The surface this nanobody covers on Cas2, a bacterial CRISPR-associated endoribonuclease, is a helical face and the strands beside it, with nonpolar patches set among polar and charged side chains. All effects on binding are estimated from modeled structures, and neither has been tested by experiment.

The target sequence: MAIFYEVLVSYDIEDNKNRKKLFEELKDMGLNSIQKSVFWGELKVAEVNILPHLFEKYCKERDKAFFVKANLSKDILKNSFGYDKEDFERKDFLYV

The starting nanobody: EVQLVESGGGLVQPGGSLTLSCAASGFTFSDYSLAWYRQAPGKKRELVAGIFGGKYLLYMDSVKGRFTISRDNAKNSVYLQMNSLRAEDTAVYYCAREDIDEDTFVISYHWGQGTLVTVSS

A model of the two together, with the target as the first chain:
């Protein structure tokens, strides 16, 4: 059974092409776009390593990006506005 | 003990091809991200291509379309197929296993010894 981390990714990228490319890479990894330039979801331990490389590829001198552990699937709706359960569902538990 | 052993480097003419191999041992190969880095004289070591989480591929722009990274979990091996080689591809190529500290998310590396690729007339 693989170990998964819940990860929050946030970026502020000036160039439209680079911002779009990072958006698509994060979406293709199965992360949820929960706000403009904010993604959340689950990654296997080995998958987390790609994030710094994606930042190096798409961020320039004035851009900012970070990621952190963020266990949001548990009770985040109690502390949020405008979100549904589906926004914080773990996508990988069902490959049916 | 983690071990990574590169092979397949050599002298090749511009436009030529090489296949680099990296044999891995001492860990559960399928659980880890594997990457090829390169370091030219006087330059810093840079990512060439990586397989992250067993399926997510990333290439540096200058090699995209020319190089292909692949892995064979049954042979505990990762490969770099290099086509259309250019003089600027001359470097020592390193196989790496990328580890991540689960508390800090800081990446650390287990490196192979490197294999020299020289692209010259």
């Amino acid at each position: 059974m693989a170990i998964f981390y819940e990860v929050l990714v946030s970026y502020d990228i000036e160039d439209n092409k680079n911002r779009k490319k990072l958006f698509e890479e994060l979406k293709d990894m199965g992360l949820n776009s929960i706000q403009k330039s904010v993604f959340w979801g689950e990654l296997k331990v080995a998958e987390v390593n790609i994030l710094p490389h994606l930042f190096e590829k798409y961020c320039k001198e004035r851009d900012k990006a970070f990621f952190v552990k963020a266990n949001l699937s548990k009770d985040i709706l109690k502390n949020s506005f405008g979100y549904d359960k589906e926004d914080f569902e773990r996508k990988d538990f069902l490959y049916v | 003990e983690v071990q990574l052993v590169e092979s397949g480097g050599g002298l090749v003419q511009p436009g030529g091809s090489l296949t680099l191999s990296c044999a891995a041992s001492g860990f559960t190969f399928s659980d880890y991200s594997l990457a090829w880095y390169r370091q030219a004289p006087g330059k810093k070591r840079e990512l060439v291509a990586g397989i992250f989480g067993g399926k997510y591929l990333l290439y540096m722009d200058s090699v995209k379309g020319r190089f292909t990274i692949s892995r064979d979990n049954a042979k505990n091996s990762v490969y770099l197929q290099m086509n259309s080689l250019r003089a600027e591809d001359t470097a020592v190529y390193y196989c790496a296993r990328e580890d991540i500290d689960e508390d800090t998310f800081v990446i650390s590396y287990h490196w192979g010894q490197g294999t020299l690729v020289t692209v010259s007339s």

Numbering runs sequentially along each chain, without an antibody scheme. Each candidate makes substitutions in the incumbent, the best nanobody so far, and is compared with it.

The nanobody's Y56, in CDR2, lies against target M29 and E47 and hydrogen-bonds to the M29 backbone, while I100, in CDR3, touches target V45, V48 and N49. Would Y56N/I100Y lose grip on the target?

Yes, its predicted grip loosens sharply, and no reliable pose emerges. Asparagine may cover too little surface, or tyrosine may crowd the space that isoleucine fills.

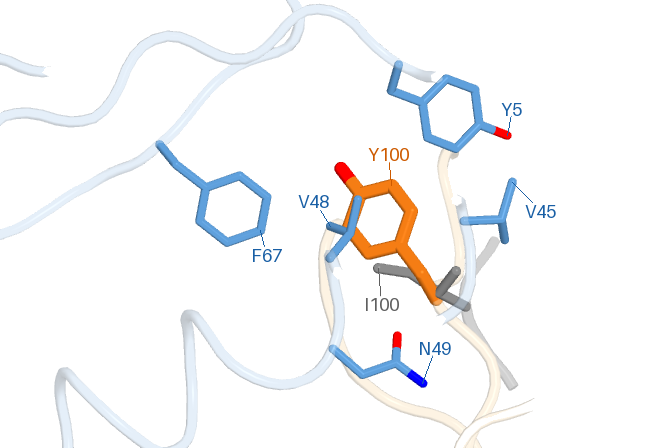
I100Y beside target V45, V48 and N49, with the old side chain gray, the new one orange and target residues blue. Only one of the repeated predictions is pictured each time, with dashes for its possible hydrogen bonds; the text counts only contacts that most of the models share.

Along with I100, CDR3 presents I107, which rests on target N49 and P52. Would I100F/I107V be a stronger or a weaker candidate?

Weaker, the prediction suggests, and its placement is uncertain. A ring at position 100 again accompanies a loss, hinting at a poor fit, although the shorter valine could also contribute.

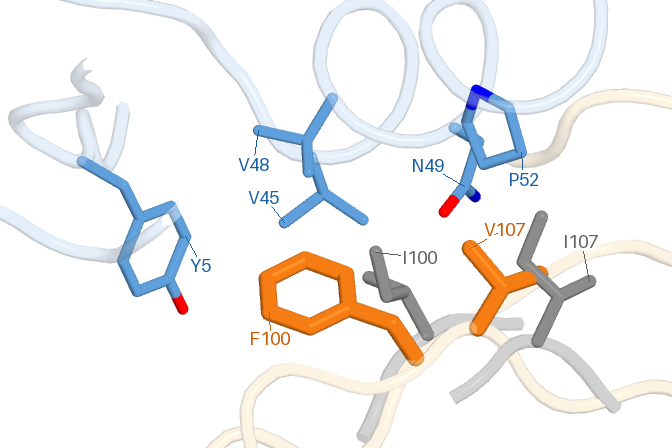
I100F/I107V near target V45, V48, N49 and P52.

In CDR2, F52 covers target N49, I50 and H53, and the backbone of Y59 hydrogen-bonds to target K57. Does F52T/Y59Q improve binding?

No, it is a large predicted regression, with no dependable pose. Glutamine can offer the same backbone bond, so suspicion falls more on the loss of the ring at 52.

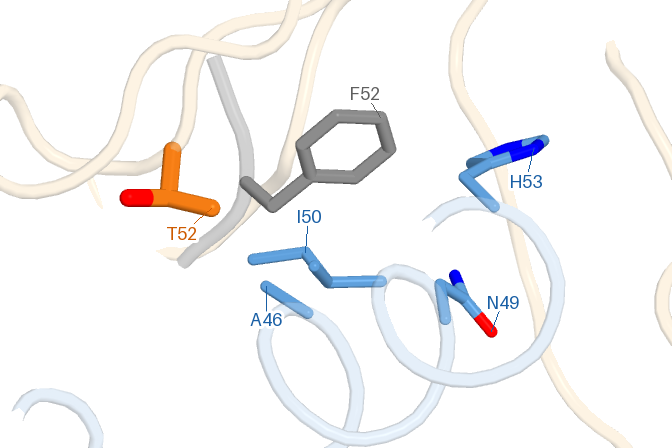
F52T with target N49, I50 and H53.

G54, in CDR2, has no steady contact, while nearby Y56 leans on target M29 and E47. If G54D/Y56F were made, would it lose grip?

No, its modeled grip tightens, and it becomes the incumbent. D54 forms a salt bridge with target K44, despite sitting near the like-charged E47. F56 keeps the ring's packing without the hydrogen bond, and in CDR3, F105 gains contact with target V68. The new charge pair plausibly helps, and the hydroxyl appears dispensable.

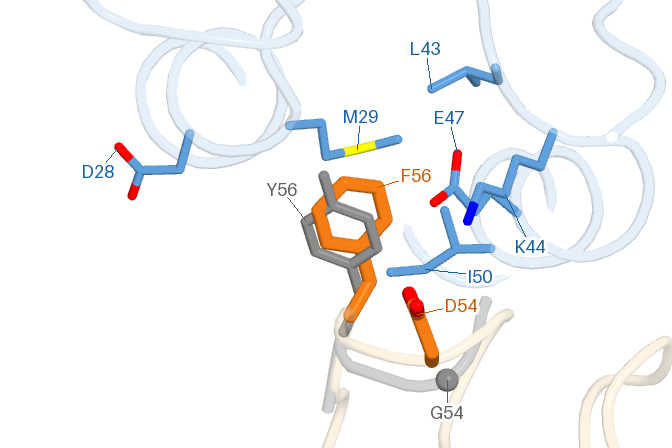
G54D/Y56F among target M29, K44 and E47.

S33, in CDR1, hydrogen-bonds to the backbone of target A46. In CDR3, D103 grazes target K69, and F105 sits against target F67, V68 and K69. Would S33M/D103Q/F105W bind more strongly or more weakly?

Much more weakly, by prediction. Q103 still only grazes K69, and W105 spreads onto target Y5, V7 and V48. M33 trades its hydrogen bond for packing on target N49, I50 and H53, while the nanobody's F52 loses N49 and H53. Methionine may be pushing that ring out of place.

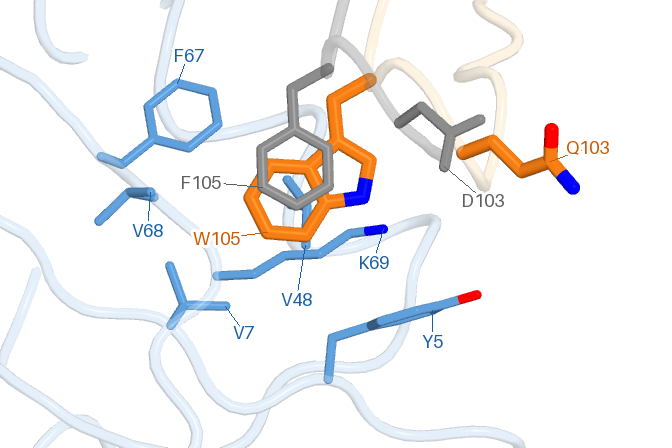
D103Q/F105W near target Y5, V7, F67 and K69.

The CDR2 rings divide the helical face, F52 on target N49, I50 and H53, and F56 on target M29 and E47. Does F52W/F56L represent an improvement?

No, a computed regression. Both positions keep their partners, and L56 adds target I50, so the contacts alone do not explain it.

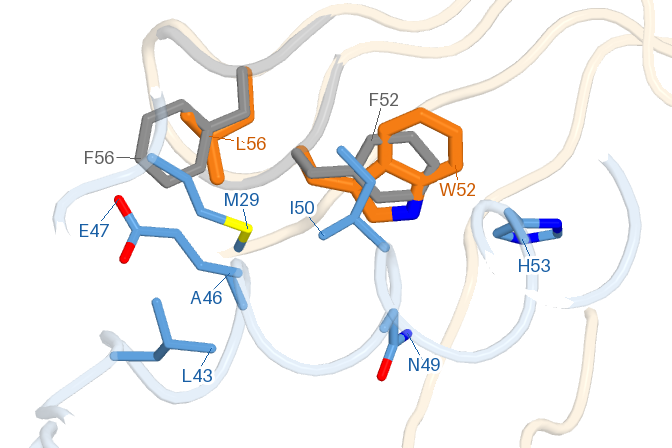
F52W/F56L against target M29, E47, N49, I50 and H53.

In the incumbent's CDR3, I100 touches target V48 and N49, and F105 touches target F67, V68 and K69. Would I100M/F105L loosen the hold?

No, the hold is predicted to tighten, and both substitutions carry forward. The old partners remain, M100 also reaches target F67, and L105 picks up target Y5 as the nanobody's E102 stops packing there. Flexible, unbranched methionine may follow this nonpolar surface better, though its effect cannot be separated from leucine's.

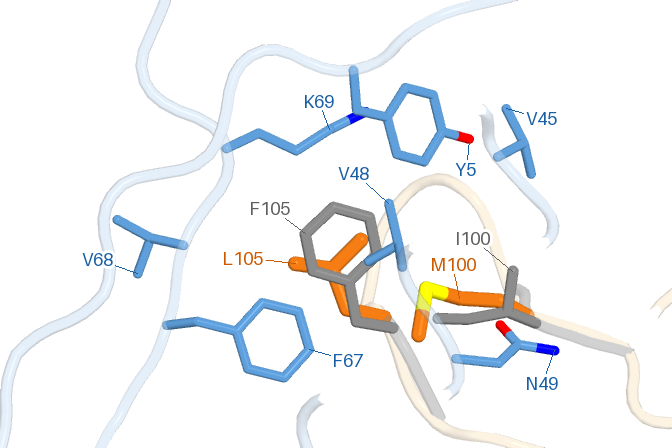
I100M/F105L with target Y5, V48, N49, F67 and K69.

Beside F52 and its patch of helix, CDR2 places L58 on target I50, H53 and L54, while L57 just brushes I50. Would F52M/L57E/L58P be a stronger or a weaker candidate?

Far weaker, it seems from the modeling, which cannot place it reliably. Two packing side chains change at once, and proline may also distort the backbone that presents them.

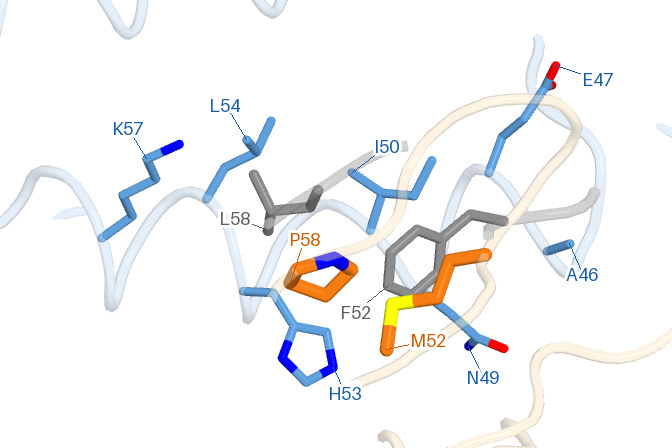
F52M/L58P beside target N49, I50, H53 and L54.

G53 and K55 of CDR2 make only glancing contact, both with target E47 and G53 also with target A46. Does G53D/K55A improve binding?

No, predicted binding falls steeply, leaving no trustworthy pose. Adding an acid and removing a base near E47 could cause repulsion, and the loop may need glycine's small size or flexibility.

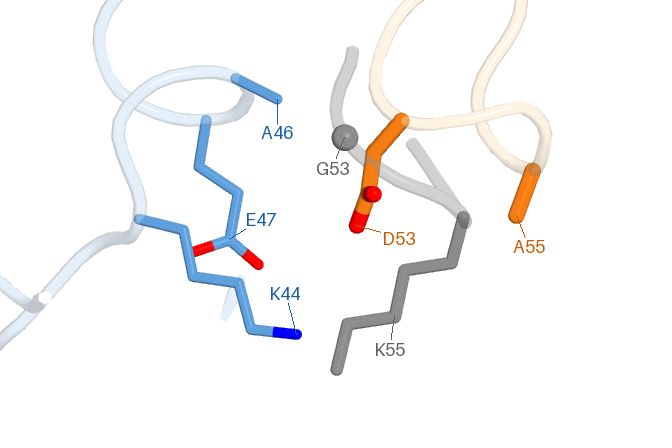
G53D/K55A near target K44, A46 and E47.

The nanobody's F52 covers target N49, I50 and H53, its L57 skims I50, and its M100 meets target V48, N49 and F67. If F52N/L57I/M100S were made, would it lose grip?

Yes, its expected grip loosens greatly, and its position on the target is unresolved. Small polar side chains probably leave both patches poorly covered.

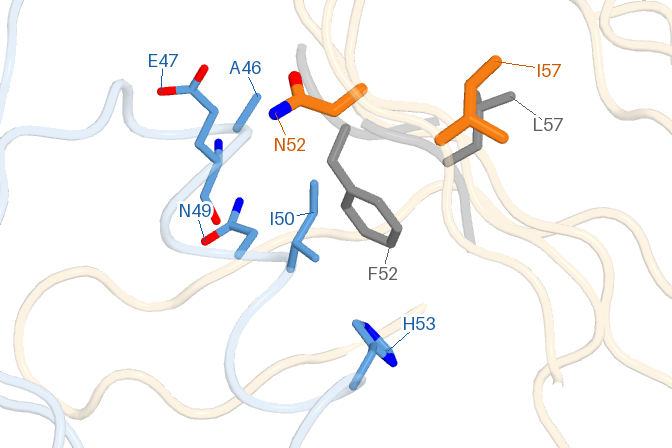
F52N/L57I with target N49, I50 and H53.

In CDR3, the backbone of E102 hydrogen-bonds to target K69, D103 has no lasting partner, and L105 touches target Y5, F67, V68 and K69. Would E102P/D103E/L105F be stronger or weaker?

Stronger, by prediction, and it takes over as incumbent. P102 keeps the backbone bond and rests on target Y5. E103 adds a backbone hydrogen bond and a salt bridge to K69. F105 meets target V7, V48, F67 and K69, and M100 extends to target V45 and P52. Glutamate's longer reach and proline's rigidity may together seat the loop better.

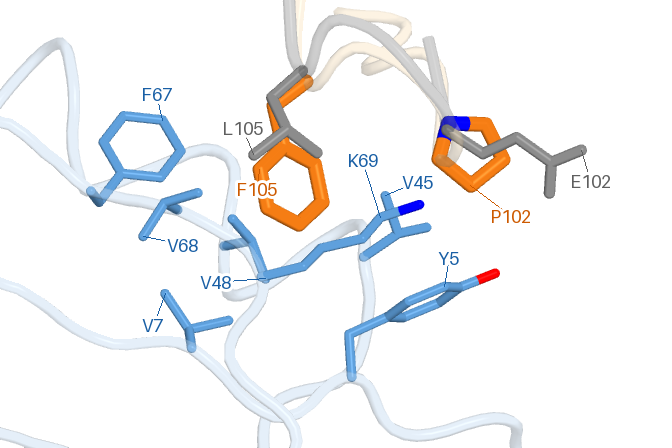
E102P/L105F among target Y5, V7, V48, F67 and K69.

The nanobody's S33 bonds to the backbone of target A46, and its Y59 uses its own backbone to bond to target K57. Is S33R/Y59G an improvement?

No, a modeled regression. Both bonds vanish, R33 lies on target H53, and F52 shifts from its usual partners to target A46 and E47. As with methionine, a long side chain at 33 appears to displace the ring.

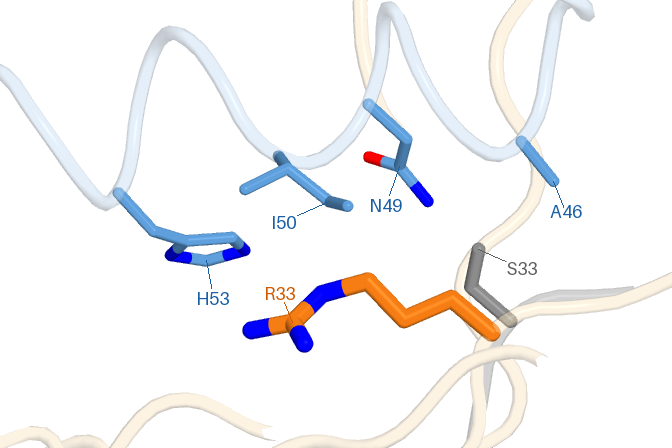
S33R beside target A46, N49, I50 and H53.

In CDR2, K55 hardly reaches target E47, while F56 presses on target M29 and E47. Would K55R/F56Y lose grip?

Yes, its computed grip loosens. R55 finds no steady partner, and Y56 regains its hydrogen bond to the M29 backbone. The contacts offer no clear cause, though a bond may gain little when its partners must first shed water.

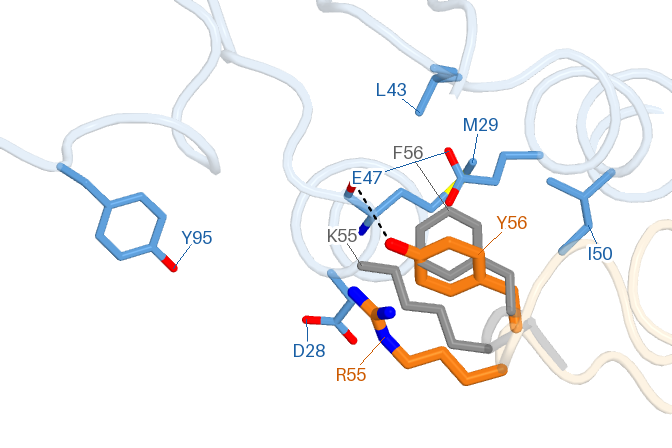
K55R/F56Y near target D28, M29 and E47.

In CDR3, P102 rests on target Y5, and both it and E103 bond to target K69. Would P102L/E103G be a stronger or a weaker candidate?

Weaker, the modeling suggests. L102 touches target Y5 and V45, but G103 makes no steady contact, and neither bonds to K69. Losing those bonds and making the loop more flexible are likely costs.

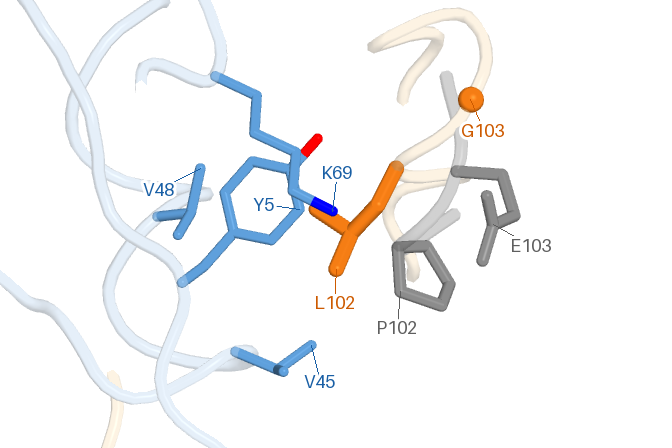
P102L/E103G with target Y5, V45 and K69.

The nanobody sets F52 on target N49, I50 and H53, F56 on target M29 and E47, and F105 on target V7, V48, F67 and K69. Does F52W/F56K/F105L improve binding?

No, the predicted regression is large. W52 keeps the same partners, K56 touches target M29 and I50 and forms a salt bridge with target E25, and L105 resumes its earlier contacts as M100 loses target V45 and P52. Leucine at 105 has appeared in an incumbent, so the CDR2 substitutions are the likelier cause.

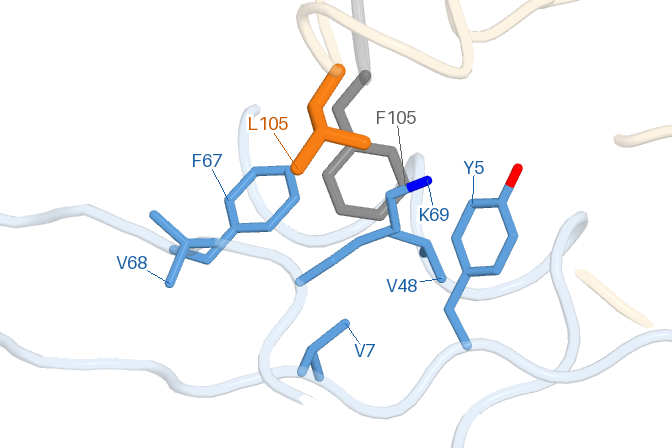
F105L against target Y5, F67, V68 and K69.

With the nanobody's F56 on target M29 and E47, and its F105 on target V48 and the strands, would F56E/F105W lose grip?

Yes, its grip is expected to loosen. W105 adds target Y5 and V68, but E56 leaves M29 for target I50 and brings a negative charge near E47. The nanobody's S33 also loses its hydrogen bond. Repulsion may outweigh any extra packing.

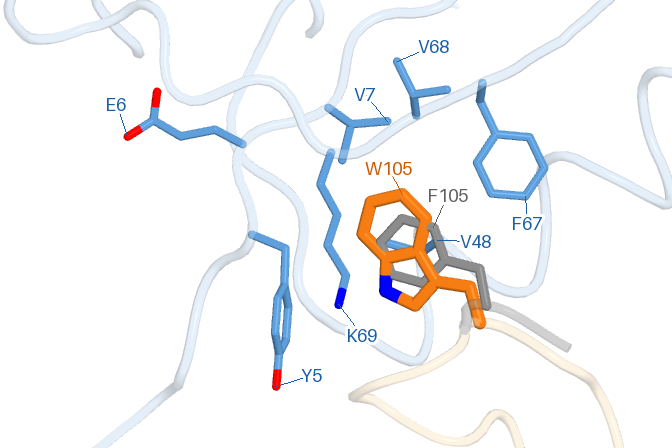
F105W among target Y5, V7, V48, F67 and K69.

F52 and F56 of CDR2 meet the target through packing alone, the first at N49, I50 and H53 and the second at M29 and E47. Would F52Y/F56H be stronger or weaker?

Weaker, by computation. The packing persists, Y52 hydrogen-bonds to target H53, and H56 to target E47. These bonds may not repay the cost of burying polar groups.

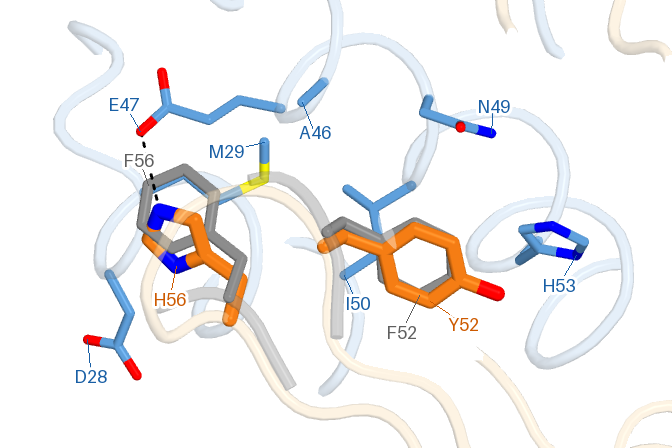
F52Y/F56H beside target M29, E47, I50 and H53.

The nanobody's M100 spans target V45, V48, N49, P52 and F67, while its F52 covers target N49, I50 and H53. Does F52V/M100V represent an improvement?

No, a severe predicted regression, without a credible pose. Valine is nonpolar but probably too short to span either patch.

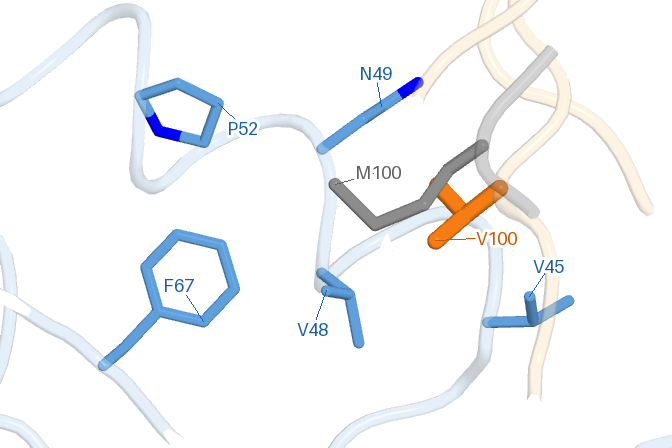
M100V near target V45, V48, N49, P52 and F67.

The best design overall is the incumbent established by E102P/D103E/L105F. It differs from the start by G54D/Y56F/I100M/E102P/D103E, with position 105 back at phenylalanine. It is predicted to bind far better than the start, and its modeled interface is moderately confident.

Its sequence: EVQLVESGGGLVQPGGSLTLSCAASGFTFSDYSLAWYRQAPGKKRELVAGIFGDKFLLYMDSVKGRFTISRDNAKNSVYLQMNSLRAEDTAVYYCAREDMDPETFVISYHWGQGTLVTVSS

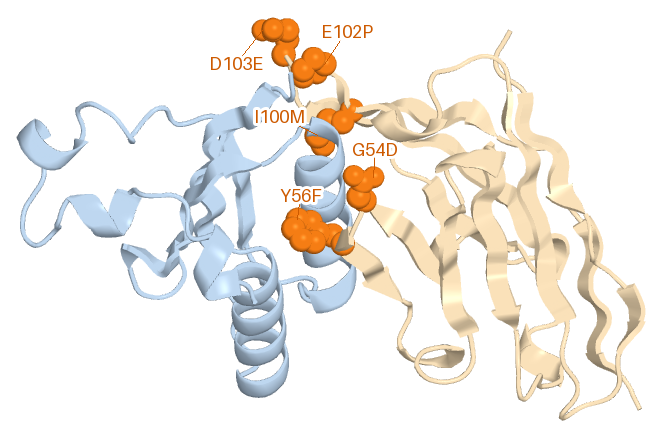
The final complex, with the target pale blue, the nanobody pale orange and side chains that differ from the start as orange spheres.

What, then, does this target want from a binder?

In CDR2, the predictions favor phenylalanine at 52 over target N49, I50 and H53, another at 56 over target M29 and E47, and leucine at 58 alongside. In CDR3, they favor flexible, nonpolar methionine at 100, proline at 102 against target Y5, and phenylalanine or perhaps leucine at 105 on the strands. Around this packing, the nanobody's acidic D54, D61 and E103 pair with target K44, K57 and K69, its E98 hydrogen-bonds to target N49 and H53, and its positions 33 and 53 stay small.

Because substitutions always come in groups here, these single-position preferences are inferences. The predictions disfavor candidates with long side chains at 33, replacements for F52, rings or short side chains at 100, tryptophan at 105, proline at 58, or acids at 53 or 56 near target E47. They also give no reason to trade a well-fitting nonpolar side chain for an extra hydrogen bond.